Recognition of an SRPBCC domain by a minibinder

The site on this target, an SRPBCC domain-containing protein from a Nitrososphaerota archaeon, poses a problem of mixed chemistry. Aromatic and aliphatic side chains from its strands and a helix lie beside loops bearing charged and polar groups. A binder has to cover the nonpolar surface while compensating any polar groups that it takes away from water.

Target sequence: MDSKVQLALEGTTRRACRLLEERREGREERMSEVERSQDSLRISRVFPATRQRTFRAWTDPTELKKWWRVGKNFVLTVAEIDLRVGGGFRIGVESPSGSLHMVRGKFLEVVPPERLVYTWIAEDPNLKQIETLVTVEFLERGDGTEISLLHEKLKDGGLRESTRFGWASVIDGLATLLKG

Starting minibinder, 65 residues: SKEELEDRFDEIGAKLFFGMRPPSTKKYNEDGEIVPDEEAYRALIKENLELGKKLKEMEEEEEAQ

Here is the predicted structure of the unmutated complex.
Amino acid sequence: MDSKVQLALEGTTRRACRLLEERREGREERMSEVERSQDSLRISRVFPATRQRTFRAWTDPTELKKWWRVGKNFVLTVAEIDLRVGGGFRIGVESPSGSLHMVRGKFLEVVPPERLVYTWIAEDPNLKQIETLVTVEFLERGDGTEISLLHEKLKDGGLRESTRFGWASVIDGLATLLKG
Amino acid sequence: SKEELEDRFDEIGAKLFFGMRPPSTKKYNEDGEIVPDEEAYRALIKENLELGKKLKEMEEEEEAQ
């Protein structure tokens, strides 16, 4: 708890204080760093399960279909994972009306049971696709596990906050799975 | 109603989270090609942020009672 809360607070505090102060002083080099630090979101939560169990819940397609959702009604119906460096994944949620929403990516790091780095690319057949980056760490917290998720390259601030709501919803689903 | 706001919030959120551009945020150019409607897309993002904010305020009011 304390070290994870401290990391989140320190990350936010350092970013807000240092980068904003430097930005207000008018330095162009620091504008690039401020945009980069503001281009990311972080969410973390502690779960009452081992790292191995939590890592499996996050990475096994059969597990994902049990808990992964956005809000109440957008449940995951597609989960395809080749869990290795260079392997790809695709996940998709189905709306109540039957529309399928797909994202894909590629694993850049796979270190079971503690760390994943992968790309996050929305699929749209008519538009240029934008690649973003997700880092997930599974940290021991007593008998439980803290997931710390960092999503980077989210350049639009409004989209970044909407994405935070999406991840919060996903994390709530995992908490429900792992409580039982 | 709160439920209607939650449903709309989840609908927009899922579309944005998965990066899909719904038809309302696409348009046709002079050549008949489908291109993004950036103004409509930003409006959708703004609506979602306002819904999230309103829902948070409603929950805080309920907890304060």
């Amino acid at each position: 708890m304390d070290s994870k809360v401290q990391l989140a607070l320190e990350g936010t505090t350092r970013r807000a204080c240092r980068l904003l102060e430097e930005r207000r002083e008018g330095r162009e080099e620091r504008m690039s760093e401020v945009e980069r630090s503001q281009d990311s979101l972080r969410i973390s939560r502690v779960f009452p399960a081992t790292r191995q169990r939590t890592f499996r819940a996050w990475t096994d397609p059969t597990e994902l279909k049990k808990w992964w959702r956005v809000g109440k009604n957008f449940v995951l119906t597609v989960a395809e994972i080749d869990l290795r460096v260079g392997g790809g994944f695709r996940i998709g949620v189905e709306s109540p009306s039957g529309s399928l929403h797909m994202v894909r990516g590629k694993f850049l790091e796979v270190v079971p049971p503690e760390r994943l780095v992968y790309t996050w690319i929305a699929e749209d057949p008519n538009l240029k696709q934008i690649e973003t980056l997700v880092t997930v760490e599974f940290l021991e917290r007593g008998d439980g596990t803290e997931i710390s998720l960092l999503h980077e390259k989210l350049k639009d601030g409004g989209l970044r906050e909407s994405t935070r709501f999406g991840w919060a919803s996903v994390i709530d689903g995992l908490a429900t799975l792992l409580k039982g | 109603s709160k439920e209607e706001l939650e449903d709309r919030f989840d609908e927009i959120g899922a579309k944005l989270f998965f990066g899909m551009r719904p038809p309302s945020t696409k348009k046709y150019n002079e050549d008949g090609e489908i291109v993004p409607d950036e103004e409509a897309y930003r409006a959708l993002i703004k609506e979602n942020l306002e819904l999230g904010k309103k829902l948070k305020e409603m929950e805080e009011e309920e907890e304060a009672q």

The structures and binding outcomes described here all come from computation, and none has been measured.

In the starting model, the binder's first helix sets F17 and F18 among target residues that include W68, V93, W120 and W167. A loop and two strands of the binder meet the target loop from D124 to L127, and the second helix lies along target G158, E161 and S162. Each variant mutates the binder, starting from the best design so far, and is compared with that design.

Variant 1. F18Y adds a hydroxyl to a first-helix ring that rests against target W68, I91, V93, H101, M102 and V103. The modelled interface is essentially unchanged, and F18 stays. The tyrosine hydrogen-bonds to target W68 and touches V70, V93 and V103, so the new bond may simply offset lost packing.

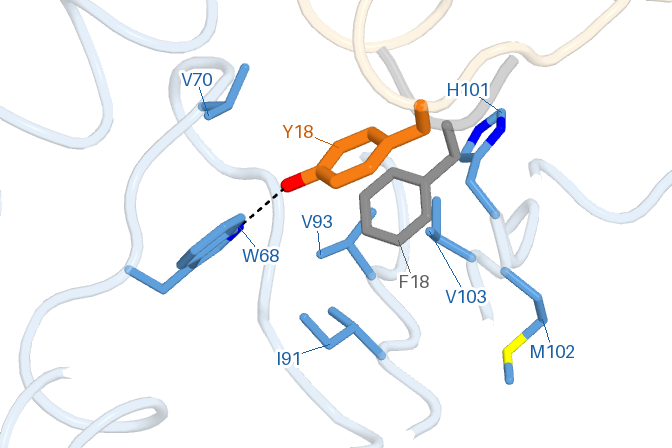
The F18Y site, with the old side chain gray, the new one orange, and target residues including W68, V93 and V103 blue. Each close-up shows one of several predicted models, with close polar atoms joined by dashes; the text goes by what most predictions agree on, which may be fewer bonds.

Variant 2. K26L replaces a lysine in the first strand that forms a salt bridge with target D124. The modelled interface deteriorates, and the mutation is dropped. No reliable pose emerges, but a plausible cause is that leucine cannot supply the aspartate with a countercharge.

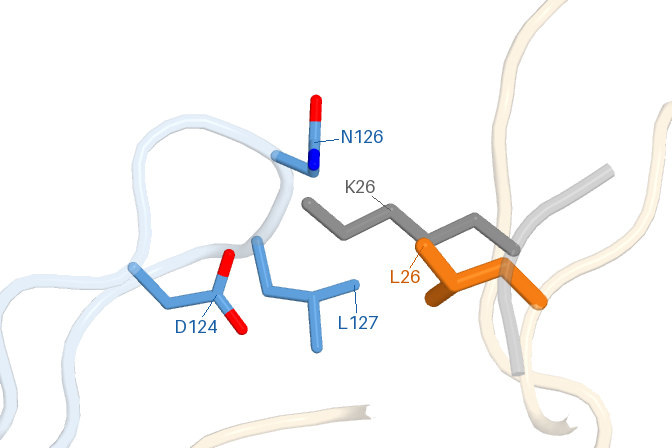
K26L beside target D124, N126 and L127.

Variant 3. F17T and M20G shrink two side chains. Binder F17 contacts target W68, V70, W120, T163, G166, W167 and V170, while M20, in the following loop, lies against target H101. The modelled interface holds level, and neither mutation is kept. In a shifted pose, T17 touches target F165 and G166 and makes a backbone hydrogen bond to H101, which the new glycine only grazes. Binder F18 picks up target W120, G166 and W167, perhaps standing in for the missing ring.

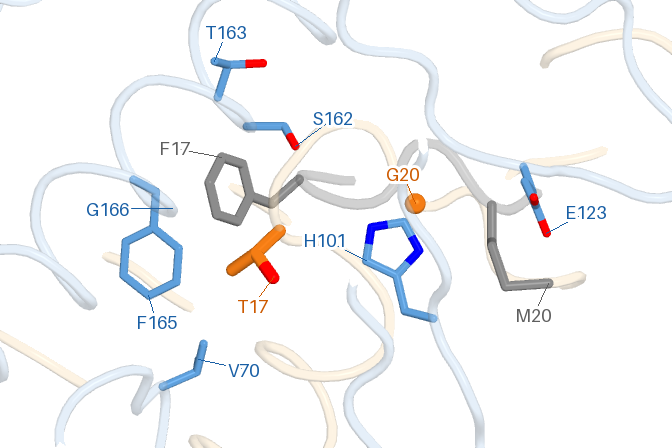
F17T and M20G, with target residues including H101, F165 and G166.

Variant 4. F9L exchanges a first-helix ring that leans on target F165 for a branched aliphatic group. This makes the modelled interface deteriorate, so F9 remains. The leucine cannot be placed with confidence; the broader aromatic surface may be a better match for the target's ring.

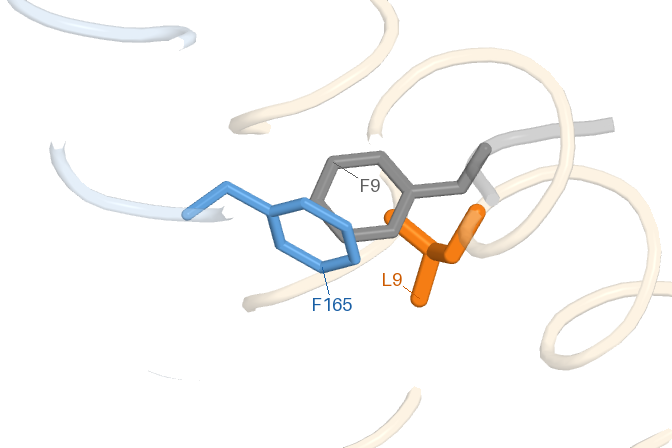
F9L next to target F165.

Variant 5. A14M and I45F enlarge one residue in each helix, where A14 touches target V70 and F74 and I45 lies over target G158. The modelled interface deteriorates, and both are discarded. With no dependable pose, crowding is only a guess, and either mutation could be responsible.

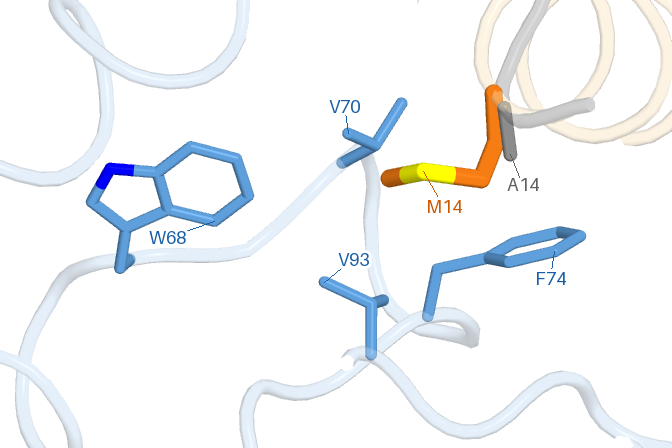
A14M among target W68, V70, F74 and V93.

Variant 6. F18I removes the ring that contacts target W68 and the strand residues around V93 and V103. Little changes in the quality of the modelled interface, and F18 is retained. Isoleucine keeps only target V93, H101 and V103, which suggests that a smaller hydrophobic group can do much of this job.

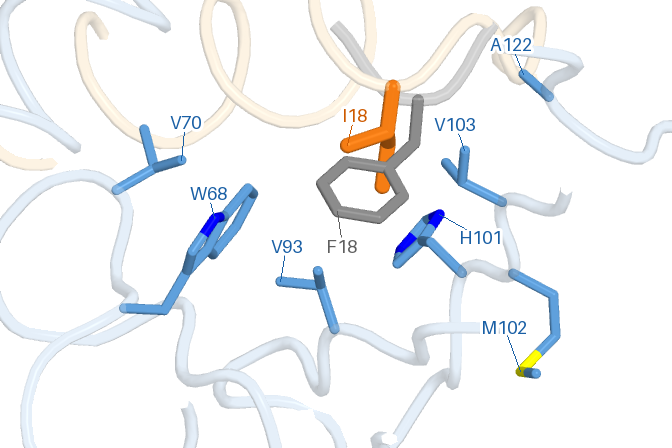
F18I, with target residues including V93, H101 and V103.

Variant 7. G52L adds a side chain to the second helix, where glycine scarcely reaches target F165. The modelled interface neither improves nor deteriorates, and the mutation is set aside. Leucine finds no consistent partner on the target, which may be why its added surface brings no gain.

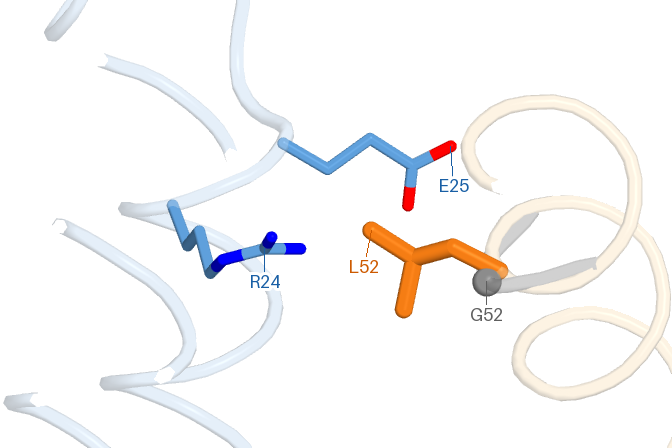
G52L, with the old binder superimposed on the new pose and target R24 and E25 drawn.

Variant 8. I45A trims the second-helix side chain that covers target G158. The modelled interface deteriorates, leaving I45 in place. The variant's pose is uncertain. A glycine leaves a shallow hollow on a helix, and alanine is probably too short to fill it as isoleucine does.

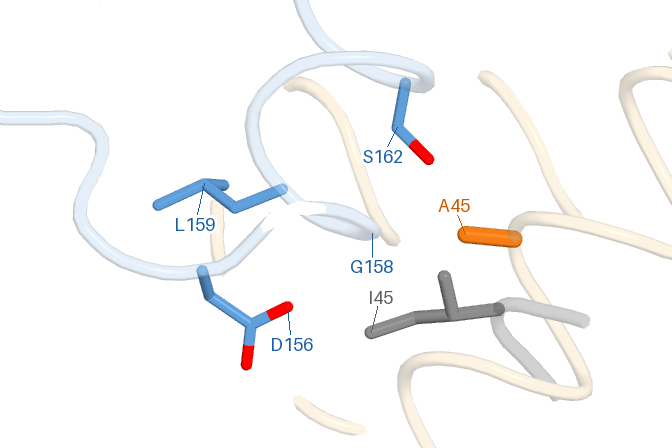
I45A near target D156, G158, L159 and S162.

Variant 9. D10Y replaces a first-helix aspartate that touches target G71 and hydrogen-bonds to the backbone of K72. The result is a comparable modelled interface, and D10 stays. Tyrosine lies against target V70, G71 and F74, apparently trading the hydrogen bond for packing of similar worth.

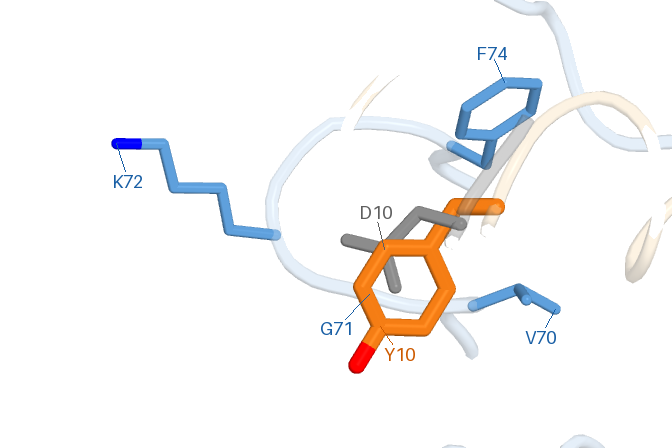
D10Y beside target V70, G71, K72 and F74.

Variant 10. A14F puts a ring where alanine meets target V70 and F74, and I45R puts a charge where isoleucine meets target G158. Under the pair, the modelled interface deteriorates, and neither is adopted. No trustworthy pose is available. Excess bulk at 14 or a poorly accommodated arginine at 45 could explain the loss, but their effects cannot be separated.

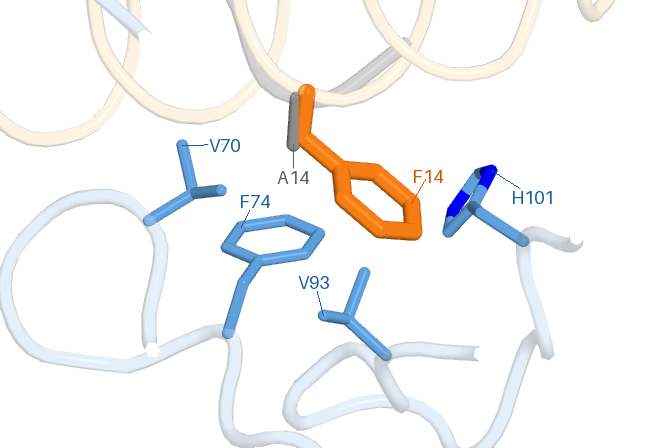
A14F, with the variant superimposed on the earlier design's pose, among target V70, F74, V93 and H101.

Variant 11. N48M replaces a second-helix amide that hydrogen-bonds to target S162 with a flexible, nonpolar chain. The modelled interface improves, and this becomes the best design so far. Methionine rests against target E161 and the pose shifts: binder F18 gains target W120, T163 and G166, while binder F17 releases W120 and T163. The asparagine's hydrogen bond is evidently dispensable, and the benefit may come from the new packing, the reseating of the binder, or both.

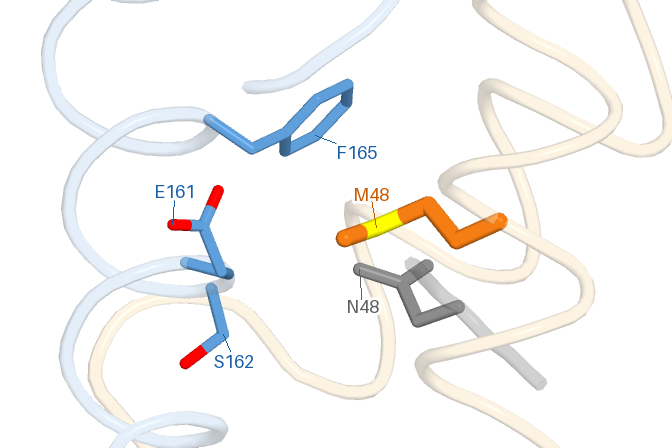
N48M with target E161, S162 and F165.

Variant 12. R21Y, made with M48 now in place, changes a loop arginine that lies against target L127. The modelled interface deteriorates sharply, and R21 is kept. Tyrosine still touches L127, so the local contact does not explain the loss. The cause may lie in the accompanying change of pose, in which binder D7 loses a salt bridge to target K72 and binder F18 leaves target W120 and T163.

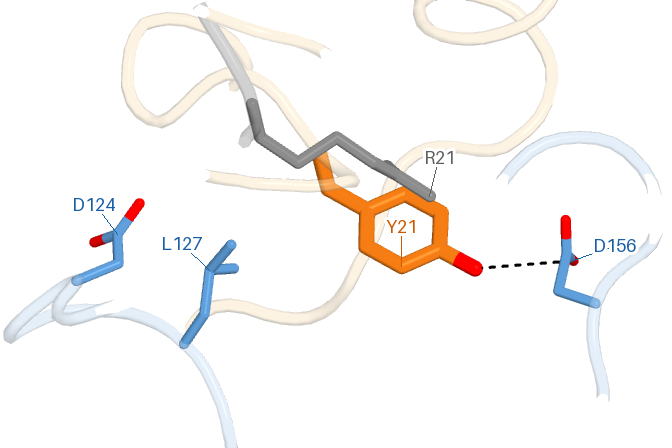
R21Y near target D124, L127 and D156.

Variant 13. K15Y and R21Y are combined. Binder K15, in the first helix, only brushes target F74, and R21 contacts target L127. The modelled interface deteriorates, and the pair is not carried forward. Y15 meets target H101, while Y21 keeps target L127 and makes a backbone hydrogen bond to D124. The pose again moves binder F18 off target W120 and T163. The loss is milder than with R21Y alone, hinting that Y15 partly compensates.

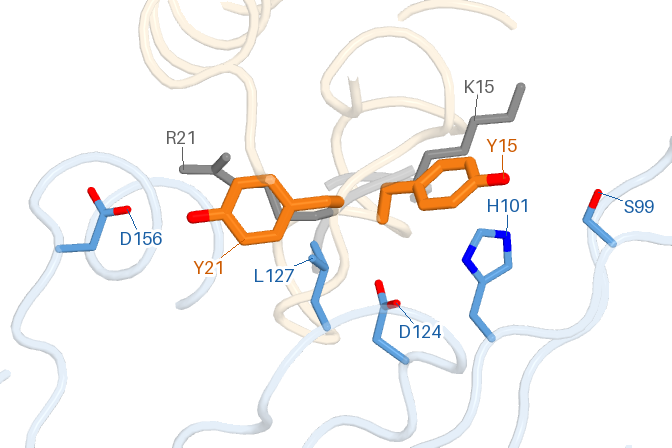
R21Y and K15Y, with the old binder superimposed on the new pose, near target S99, H101, D124 and L127.

Variant 14. M48H and G52A alter successive turns of the second helix, where M48 touches target E161 and G52 has no stable contact. Together they improve the modelled interface, and both enter the best design so far. H48 hydrogen-bonds to target S162 and lies against S162 and F165, and A52 also reaches F165. As the pose adjusts, binder E11 bonds to target S95, K15 meets target H101, and L16 meets target L159. Combining a polar bond with fuller cover of F165 is a likely advantage, though neither mutation can be credited alone.

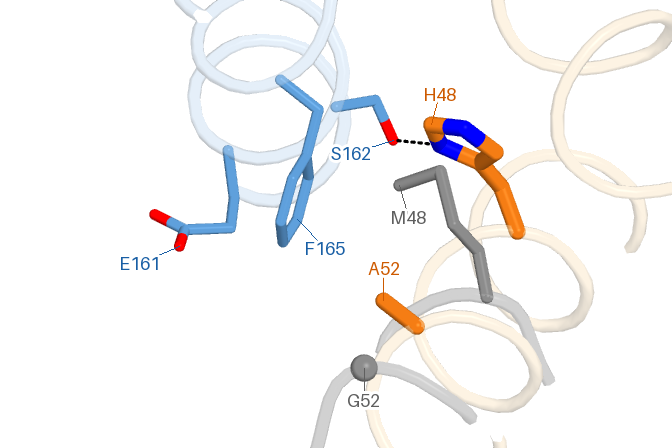
M48H and G52A beside target E161, S162 and F165.

Variant 15. I45H substitutes a polar ring for the isoleucine, which now covers target G158 and L159. A large deterioration of the modelled interface follows, and I45 stays. Histidine touches both residues and even hydrogen-bonds to their backbone, but binder E11 loses target S95, L16 loses target L159, and F18 loses target V70. The new bonds probably fail to repay the cost of desolvating the ring and disturbing the fit elsewhere.

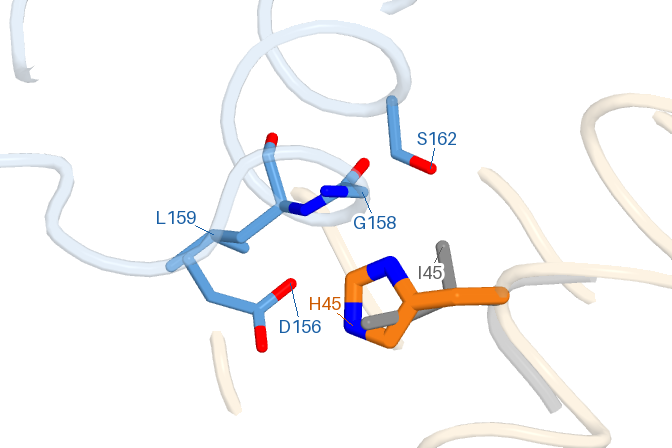
I45H with target D156, G158, L159 and S162.

Variant 16. F17L and R21K preserve hydrophobicity and charge, respectively. F17 sits in the pocket that includes target W68, W120 and W167, while R21 touches target L127 and makes a backbone hydrogen bond to D124. The modelled interface deteriorates greatly, and both mutations are dropped. Leucine remains in the pocket but no longer reaches target V70, T163 or V170, and lysine holds no lasting contact. Either loss could matter. Since F17 was replaced without penalty in variant 3, albeit in a shifted pose, the missing ring cannot be assumed to be the cause.

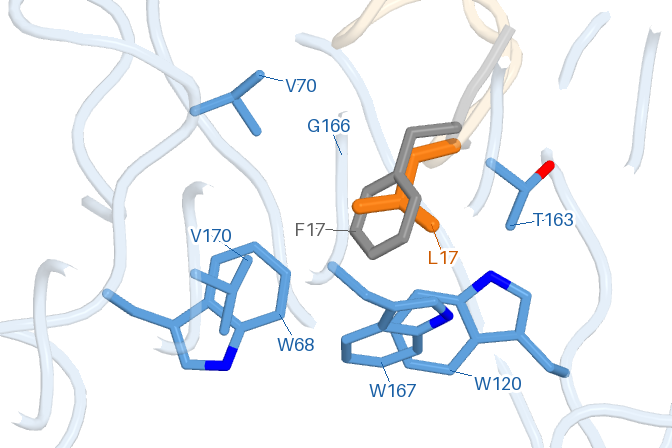
F17L among target residues including W68, W120, W167 and V170.

Variant 17. K15Y alone replaces the lysine that now lies against target H101. The modelled interface improves, and the mutation is kept. Tyrosine contacts the same histidine, and binder M20 comes to rest on it too. A flat, rigid ring probably covers the imidazole better than a flexible charged chain does, in keeping with the hint from variant 13.

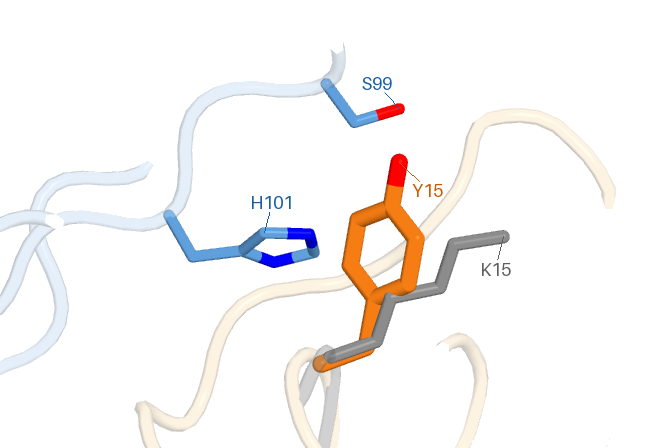
K15Y beside target S99 and H101.

The best design overall is variant 17, which differs from the start by K15Y, N48H and G52A. Its modelled interface is greatly improved over the starting one and is predicted with confidence.

Final sequence: SKEELEDRFDEIGAYLFFGMRPPSTKKYNEDGEIVPDEEAYRALIKEHLELAKKLKEMEEEEEAQ

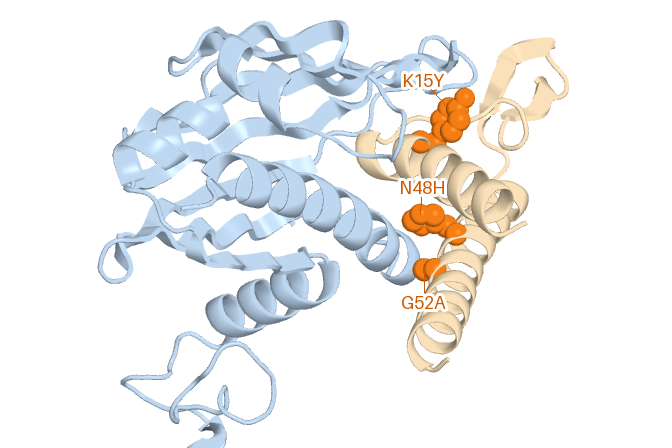
The whole final complex, with the target pale blue, the binder pale orange, and the side chains changed by K15Y, N48H and G52A as orange spheres.

The predictions favor a binder whose first helix carries a hydrophobic center, with F17 and F18 against the target's tryptophans and strands. This center has some latitude, since tyrosine or isoleucine serves about equally at 18 in the starting design. Around it, aromatic rings are favored at binder position 9, against target F165, and at 15, against target H101. On the second helix, the preferred arrangement is isoleucine at 45, over target G158 and L159, with histidine at 48 and alanine at 52 jointly engaging target S162 and F165. At the polar edge, binder K26 and R21 are the favored partners for target D124 and L127.

The predictions argue against removing the charge at binder position 26, putting tyrosine at 21, or making 45 smaller or polar. Bulky residues at 14, leucine at 17 and lysine at 21 also call for caution, although each appears only alongside another mutation. In these models an added hydrogen bond does not by itself ensure a gain, and it is best judged together with the packing around it.